Biochemist: The target is a UBC core domain-containing protein from Protostomia: MATSSGGDSQEGWLFLVASGSGDGSVSWGLENEDDMDLRVWTGTIIGPPRTTYEGRIYNLRIECGDDYPQRPPNVWFITRINMKGIDHMGKVCSRDVPILCKWQNSYTMATLLRDLRRSMTLKENLKLPQPPEGSTY

The starting design is a 72-residue minibinder: QSDMSSDARRKLLKRFRPRLPDMPLDVAKKKLKRILHHIGAPPEWAERVDQITSPEELDAYVEYIIEEYERQ

A model of the two together, with the target as the first chain:
């Protein structure tokens, strides 16, 4: 099937390019294009240079509850990662990750993903040994 | 400032608008405010939603928002 006969997902709802750093290092999109509640999102982070994450593609699932953005979303890494604040199931633990424990209702998907990427560069994370590239939970 | 692409933003709003008659006004207003947050709309646009008291008024406001973004 060379071309989809349905709607063109390249222009649609599934994948959005972040503009934070201006380099395309993070992106996000709705998991289901028909989800008018905007509840479940997929995010992508490209591991920053000079870290053990460098060049790796990290996919995340982000769930916005009924009180989002007044309350933070629930966030899971789908791609395996060794990083402070991420538990054995890939969940980003709000108590250990500053952006979630000090959430502000002005924060967006871009804010969240950029901050998680920045966390990879912190001294506590940047040299941590990583699971096999591309492995998932 | 985070940017949803102009095309994604426009399509989201245009898909939302036809669903307005199928939901209670309070639900529609909450969903529109949530959309405005995700597309990075000015905060005052979301605040204006709180002043809307009829489905017809809300539909006209969604049309206005779509047209504002099309002028960009």
């Amino acid at each position: 099937m060379a071309t989809s006969s349905g709607g063109d997902s390249q222009e649609g709802w599934l994948f959005l390019v972040a503009s934070g750093s201006g380099d395309g290092s993070v992106s996000w999109g709705l998991e289901n294009e028909d989800d008018m509640d905007l509840r479940v999102w997929t995010g992508t982070i490209i591991g920053p240079p000079r870290t053990t994450y460098e060049g790796r593609i990290y996919n995340l699932r982000i769930e916005c509850g009924d009180d989002y953005p007044q309350r933070p979303p629930n966030v899971w890494f789908i791609t395996r990662i060794n990083m402070k604040g991420i538990d054995h199931m890939g969940k980003v633990c709000s108590r250990d990750v500053p952006i979630l424990c000090k959430w502000q209702n002005s924060y967006t998907m871009a804010t969240l993903l950029r901050d998680l990427r920045r966390s990879m560069t912190l001294k506590e994370n940047l040299k941590l040994p990583q699971p096999p590239e591309g492995s998932t939970y | 400032q985070s940017d949803m692409s102009s095309d994604a933003r426009r399509k989201l709003l245009k898909r939302f608008r036809p669903r307005l008659p199928d939901m209670p006004l309070d639900v529609a207003k909450k969903k529109l405010k949530r959309i405005l947050h995700h597309i990075g709309a000015p905060p005052e646009w979301a605040e204006r939603v709180d002043q809307i008291t009829s489905p017809e008024e809300l539909d006209a406001y969604v049309e206005y928002i779509i047209e504002e973004y099309e002028r960009q």

How does it sit?

Structural biologist: All structures and outcomes here are computed predictions, not measurements. The binder's first helix lies against target Trp13, Met36 and Leu38. Its second helix meets target Asp37, Trp41 and the loops around Tyr68 and Ser106.

Biochemist: Binder Lys31 forms a salt bridge with target Asp37. Does tyrosine in its place affect binding?

Structural biologist: It seems to: predicted binding weakens sharply, and no reliable pose emerges. A bulky, neutral ring probably suits this acidic spot poorly.

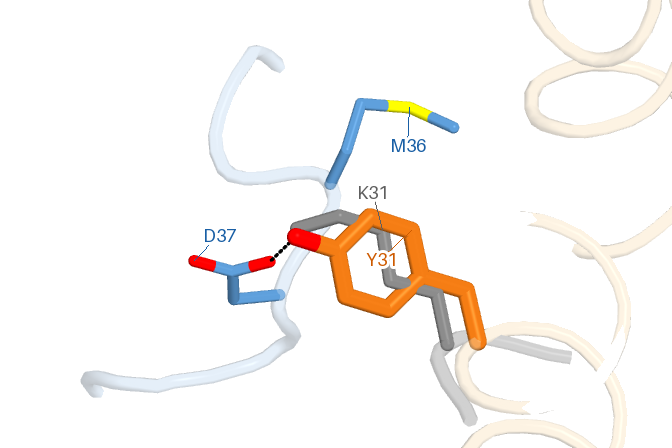
Tyrosine in place of Lys31 near target Met36 and Asp37, with the old side chain gray, the new one orange and target residues blue. Dashes in these pictures mark polar contacts in a single prediction; a bond that most other predictions lack is treated as absent in the text.

Biochemist: Take tyrosine in place of Leu12, which touches target Trp13 and Leu38, plus leucine in place of His38, which touches target Leu38, Trp41 and Tyr68. Does affinity rise or fall?

Structural biologist: Predicted affinity rises, making this the baseline. The pose shifts, and Lys31 loses its salt bridge. Tyr12 meets target Leu30 and Leu38 and hydrogen-bonds to the Glu33 backbone. Binder Leu38 keeps the histidine's partners and adds Cys64. Leucine plausibly suits that hydrophobic pocket, though either mutation could be responsible.

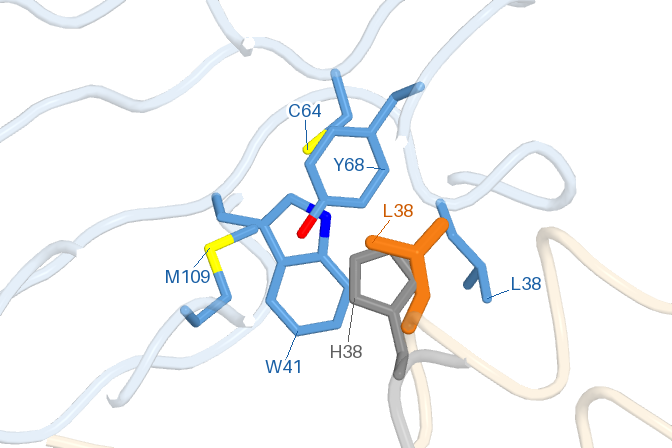
Leucine in place of His38, with target Leu38, Trp41, Cys64, Tyr68 and Met109.

Biochemist: Arg34 hydrogen-bonds to the target backbone at Asp37, Cys64 and Gly65 and rests against Asp66 and Tyr68. Before I order phenylalanine there, does it hurt?

Structural biologist: Yes, predicted binding suffers badly, with no dependable pose. Phenylalanine cannot donate those hydrogen bonds, which likely explains it.

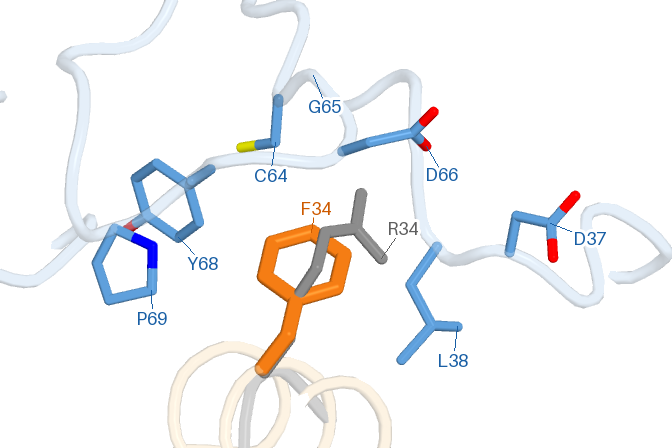
Phenylalanine in place of Arg34, laid onto the earlier pose, with target Asp37, Cys64, Gly65 and neighbors.

Biochemist: Neither Asp3 nor Lys31 now holds a steady contact. Do leucine in place of Asp3 and arginine in place of Lys31 affect binding?

Structural biologist: They seem to: modelled binding improves, and both carry forward. Leu3 grazes target Leu16, Ala18 and Ser19, while Arg31 restores the salt bridge to Asp37. That bridge may help, but the two effects can't be separated.

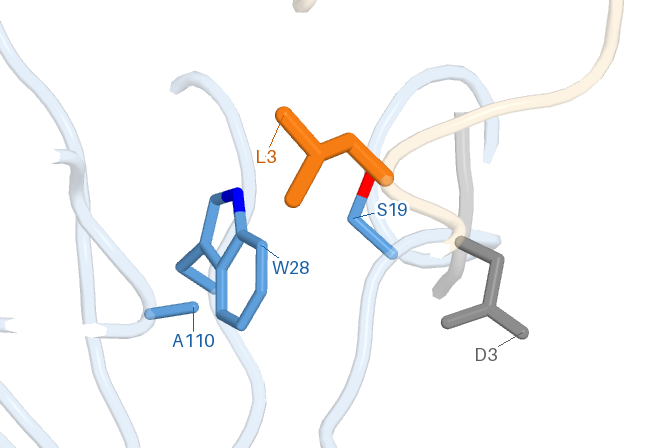
Leucine in place of Asp3, with the old binder laid onto the new pose, near target Ser19, Trp28 and Ala110.

Biochemist: Arg34 keeps its backbone bonds, but now lies near the like charge of target Arg39. Does a variant with tyrosine there gain or lose affinity?

Structural biologist: It is predicted to lose a great deal, and finds no convincing pose. One hydroxyl presumably cannot replace arginine's spread of donors.

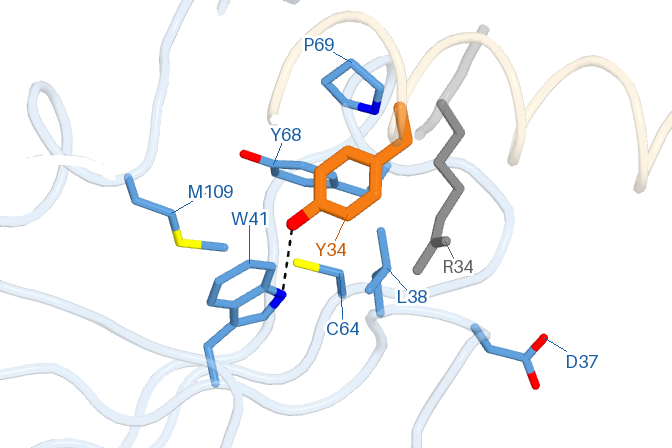
Tyrosine in place of Arg34, with target Asp37, Cys64, Tyr68 and neighbors.

Biochemist: Arg19 pairs with target Asp37, and Ile39 brushes target Leu38. Would serine in place of Arg19 and glutamine in place of Ile39 hurt?

Structural biologist: Yes, severely in the prediction. Neither new residue holds a contact, and Arg34 leaves target Asp66. Losing the salt bridge, the hydrophobic side chain or both could be the cause.

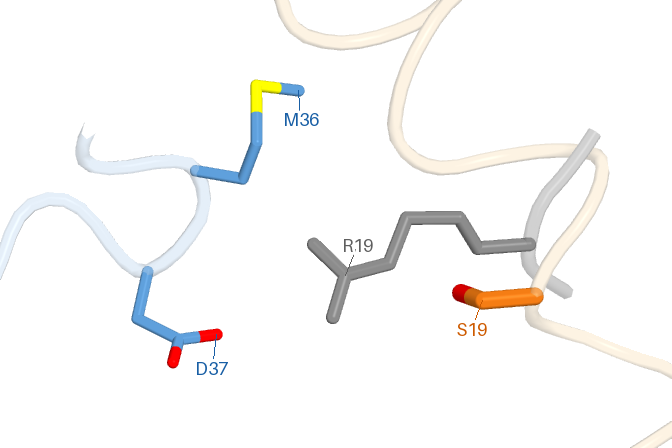
Serine in place of Arg19, with target Met36 and Asp37.

Biochemist: Ser2 skims target Ala18 and Ser19. In this baseline, Tyr12 touches target Met36 and Leu38 and bonds to the Met36 backbone. Do asparagine in place of Ser2 and leucine in place of Tyr12 change binding?

Structural biologist: Apparently: computed binding weakens. Asn2 only grazes target Ser19, and Leu12 only grazes Leu38. I suspect the lost ring and hydroxyl, though that mutation isn't isolated.

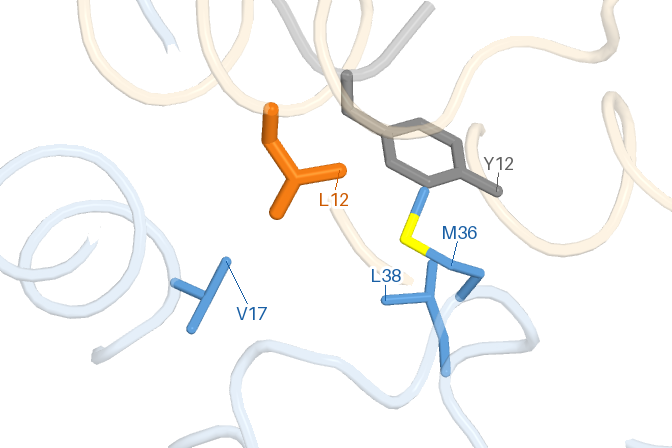
Leucine in place of Tyr12, with target Val17, Met36 and Leu38.

Biochemist: Now pair leucine in place of Tyr12 with tyrosine in place of His37. That histidine nestles against target Tyr68, Pro69 and Ser106, hydrogen-bonding to Tyr68 and the Tyr107 backbone. Gain or loss?

Structural biologist: A large predicted loss, with no trustworthy pose. Tyrosine may be too long for the histidine's niche, but Tyr12 is gone too.

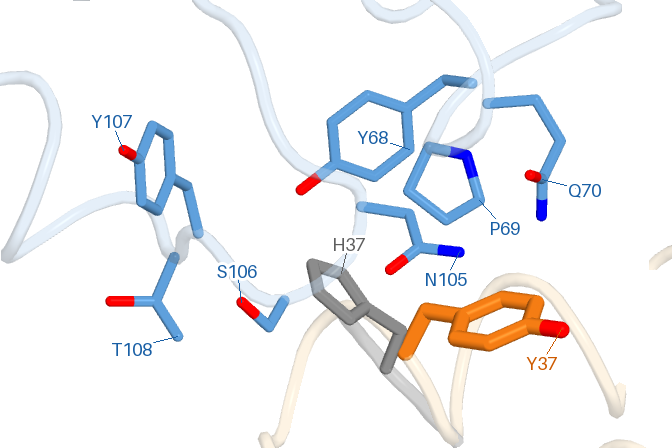
Tyrosine in place of His37, with target Tyr68, Pro69, Ser106, Tyr107 and neighbors.

Biochemist: Before I order leucine in place of Gln1, which has no stable contact, with isoleucine in place of that same His37, do they hurt?

Structural biologist: Yes, modelled binding drops steeply. The pose shifts, Leu1 finds no partner, and Ile37 touches only target Pro69. The histidine's missing hydrogen bonds are the likelier cause.

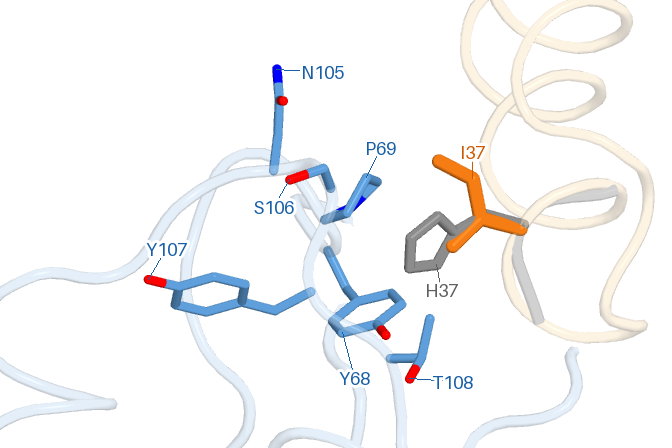
Isoleucine in place of His37, with target Tyr68, Pro69, Ser106, Tyr107 and neighbors.

Biochemist: Met4 leans on target Leu16. Does glutamine there, with phenylalanine in place of the backbone-binding Arg34, affect binding?

Structural biologist: It seems to: predicted binding is far weaker, with no settled pose. Phe34 did that alone earlier, so this says little about Gln4.

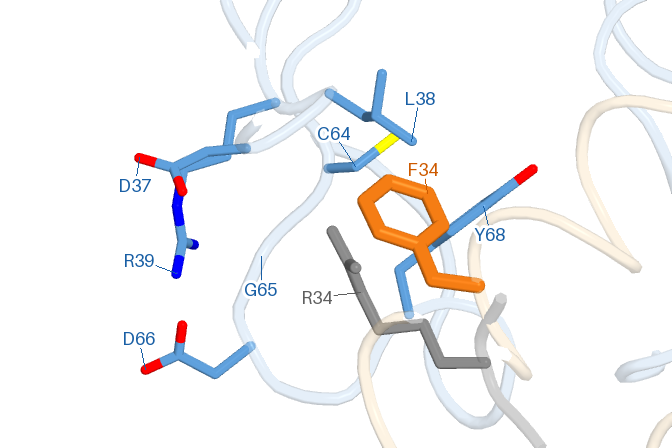
Phenylalanine in place of Arg34, with target Asp37, Cys64, Gly65 and neighbors.

Biochemist: Does glutamate in place of Ser2, at the fringe of target Ala18 and Ser19, gain or lose affinity?

Structural biologist: Neither; predicted affinity is about the same, so the baseline keeps serine. Glu2 has no lasting contact, suggesting this position contributes little.

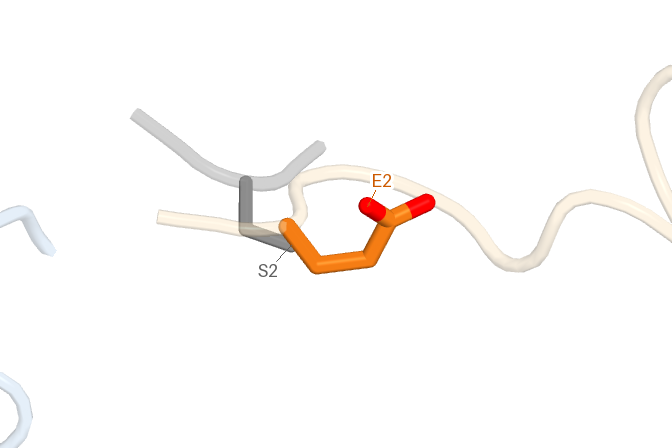
Glutamate in place of Ser2, with no target residue close enough to draw.

Biochemist: Arg15 bonds to the backbone of target Glu33 and touches Met36. Would leucine in its place hurt?

Structural biologist: No, it is predicted to help, and becomes the baseline. Leu15 packs against target Met36 and Leu38, a hydrophobic patch that probably prefers it to a charge. The pose shifts: binder Lys14 reaches target Met36, Arg31 bonds to that residue's backbone, and Ile35 meets Asp37. Meanwhile, Tyr12 leaves target Leu38, and His37 loses its hydrogen bond to Tyr68.

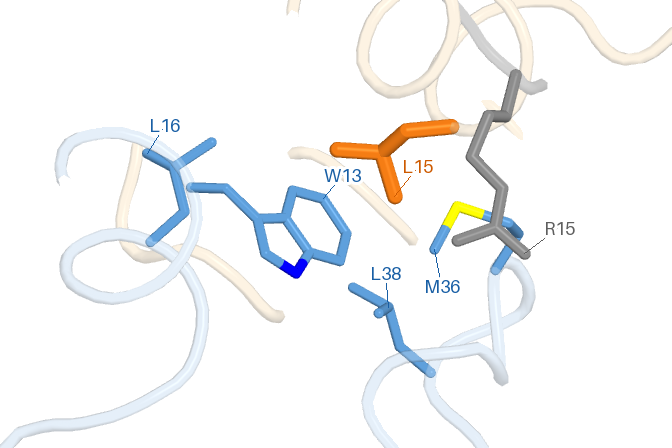
Leucine in place of Arg15, with the old binder laid onto the new pose, near target Trp13, Leu16, Met36 and Leu38.

Biochemist: Arg19 now lacks a steady partner, while Arg34 retains its backbone bonds. Do lysine in place of Arg19 and tyrosine in place of Arg34 affect binding?

Structural biologist: They seem to: computed binding falls sharply, leaving no credible pose. Tyr34 could account for that by itself.

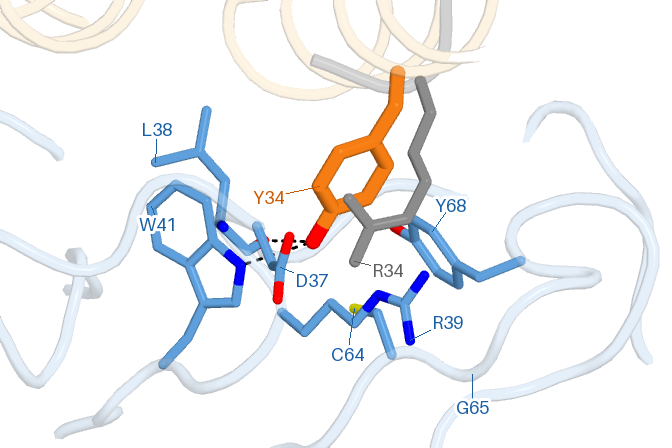
Tyrosine in place of Arg34, with target Asp37, Cys64, Gly65 and neighbors.

Biochemist: And tyrosine in place of Arg34 with aspartate in place of the unengaged Gln1: gain or loss?

Structural biologist: A heavy predicted loss, again without a reliable pose. An acid at the binder's tip apparently can't offset the missing arginine.

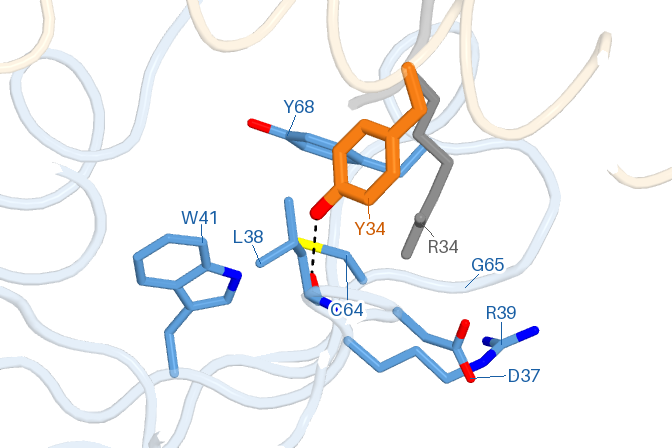
Tyrosine in place of Arg34, near target Asp37, Arg39, Tyr68 and neighbors.

Biochemist: Ser2 has no steady contact now either. Would glutamate there, with tyrosine in place of Arg34, hurt?

Structural biologist: Yes, modelled binding suffers greatly, and the pose is uncertain. Glu2 alone was neutral earlier, which points to Tyr34.

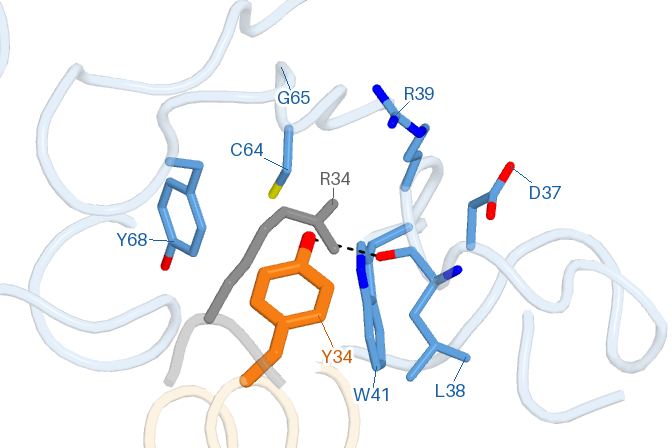
Tyrosine in place of Arg34, beside target Trp41, Cys64, Gly65 and neighbors.

Biochemist: His37 still touches target Tyr68, Pro69 and Ser106 and bonds to the Tyr107 backbone, while Asp59 has no steady contact. Do tyrosine in place of His37 and serine in place of Asp59 affect binding?

Structural biologist: They seem to: predicted binding weakens drastically, with no clear pose. Disrupting the histidine's fit is the likelier reason, though Ser59 could disturb its own helix.

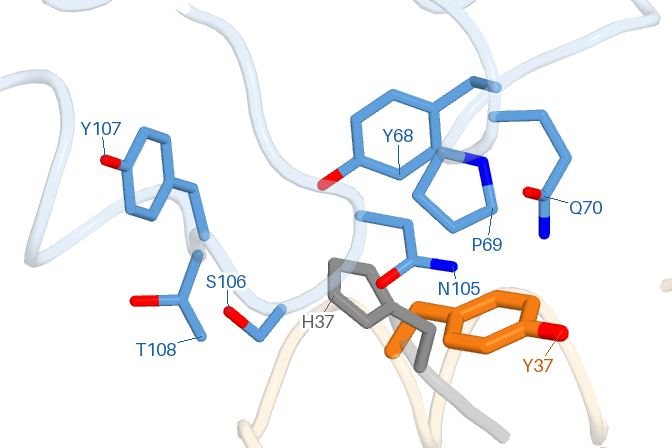
Tyrosine in place of His37, with target Tyr68, Pro69, Ser106, Tyr107 and neighbors.

Biochemist: Which design comes out best?

Structural biologist: The baseline carrying Leu3, Tyr12, Leu15, Arg31 and Leu38. It is predicted to bind far better than the start, with a confidently modelled interface. Its sequence is: QSLMSSDARRKYLKLFRPRLPDMPLDVAKKRLKRILHLIGAPPEWAERVDQITSPEELDAYVEYIIEEYERQ

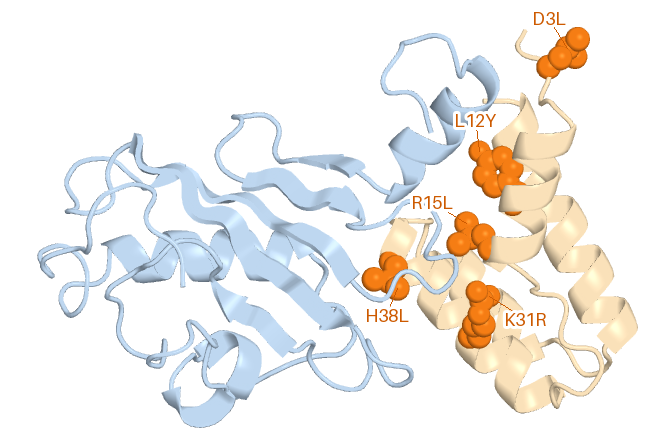
The final complex, with the target pale blue, the binder pale orange and side chains that differ from the start as orange spheres.

Biochemist: So what does this target want from a binder?

Structural biologist: The predictions favor a second helix anchored by Arg34, donating hydrogen bonds to the target backbone at Asp37, Cys64 and Gly65, and by His37, fitted between the target's Tyr68 and Ser106 loops. Around these, they favor positive residues at binder positions 30 and 31, facing target Asp67 and Asp37.

They also favor hydrophobic packing: binder Leu38 in the pocket by target Trp41 and Tyr68, Leu15 on target Met36 and Leu38, and Tyr12 and Ile39 against target Leu16. Of these, only Leu15 is supported by a mutation made alone.

They argue against aromatic rings at binder position 34 and tyrosine at 31. Less certainly, since those mutations come in pairs, they argue against replacing His37, shrinking Tyr12 or making Ile39 polar. The binder's first two residues appear to offer little.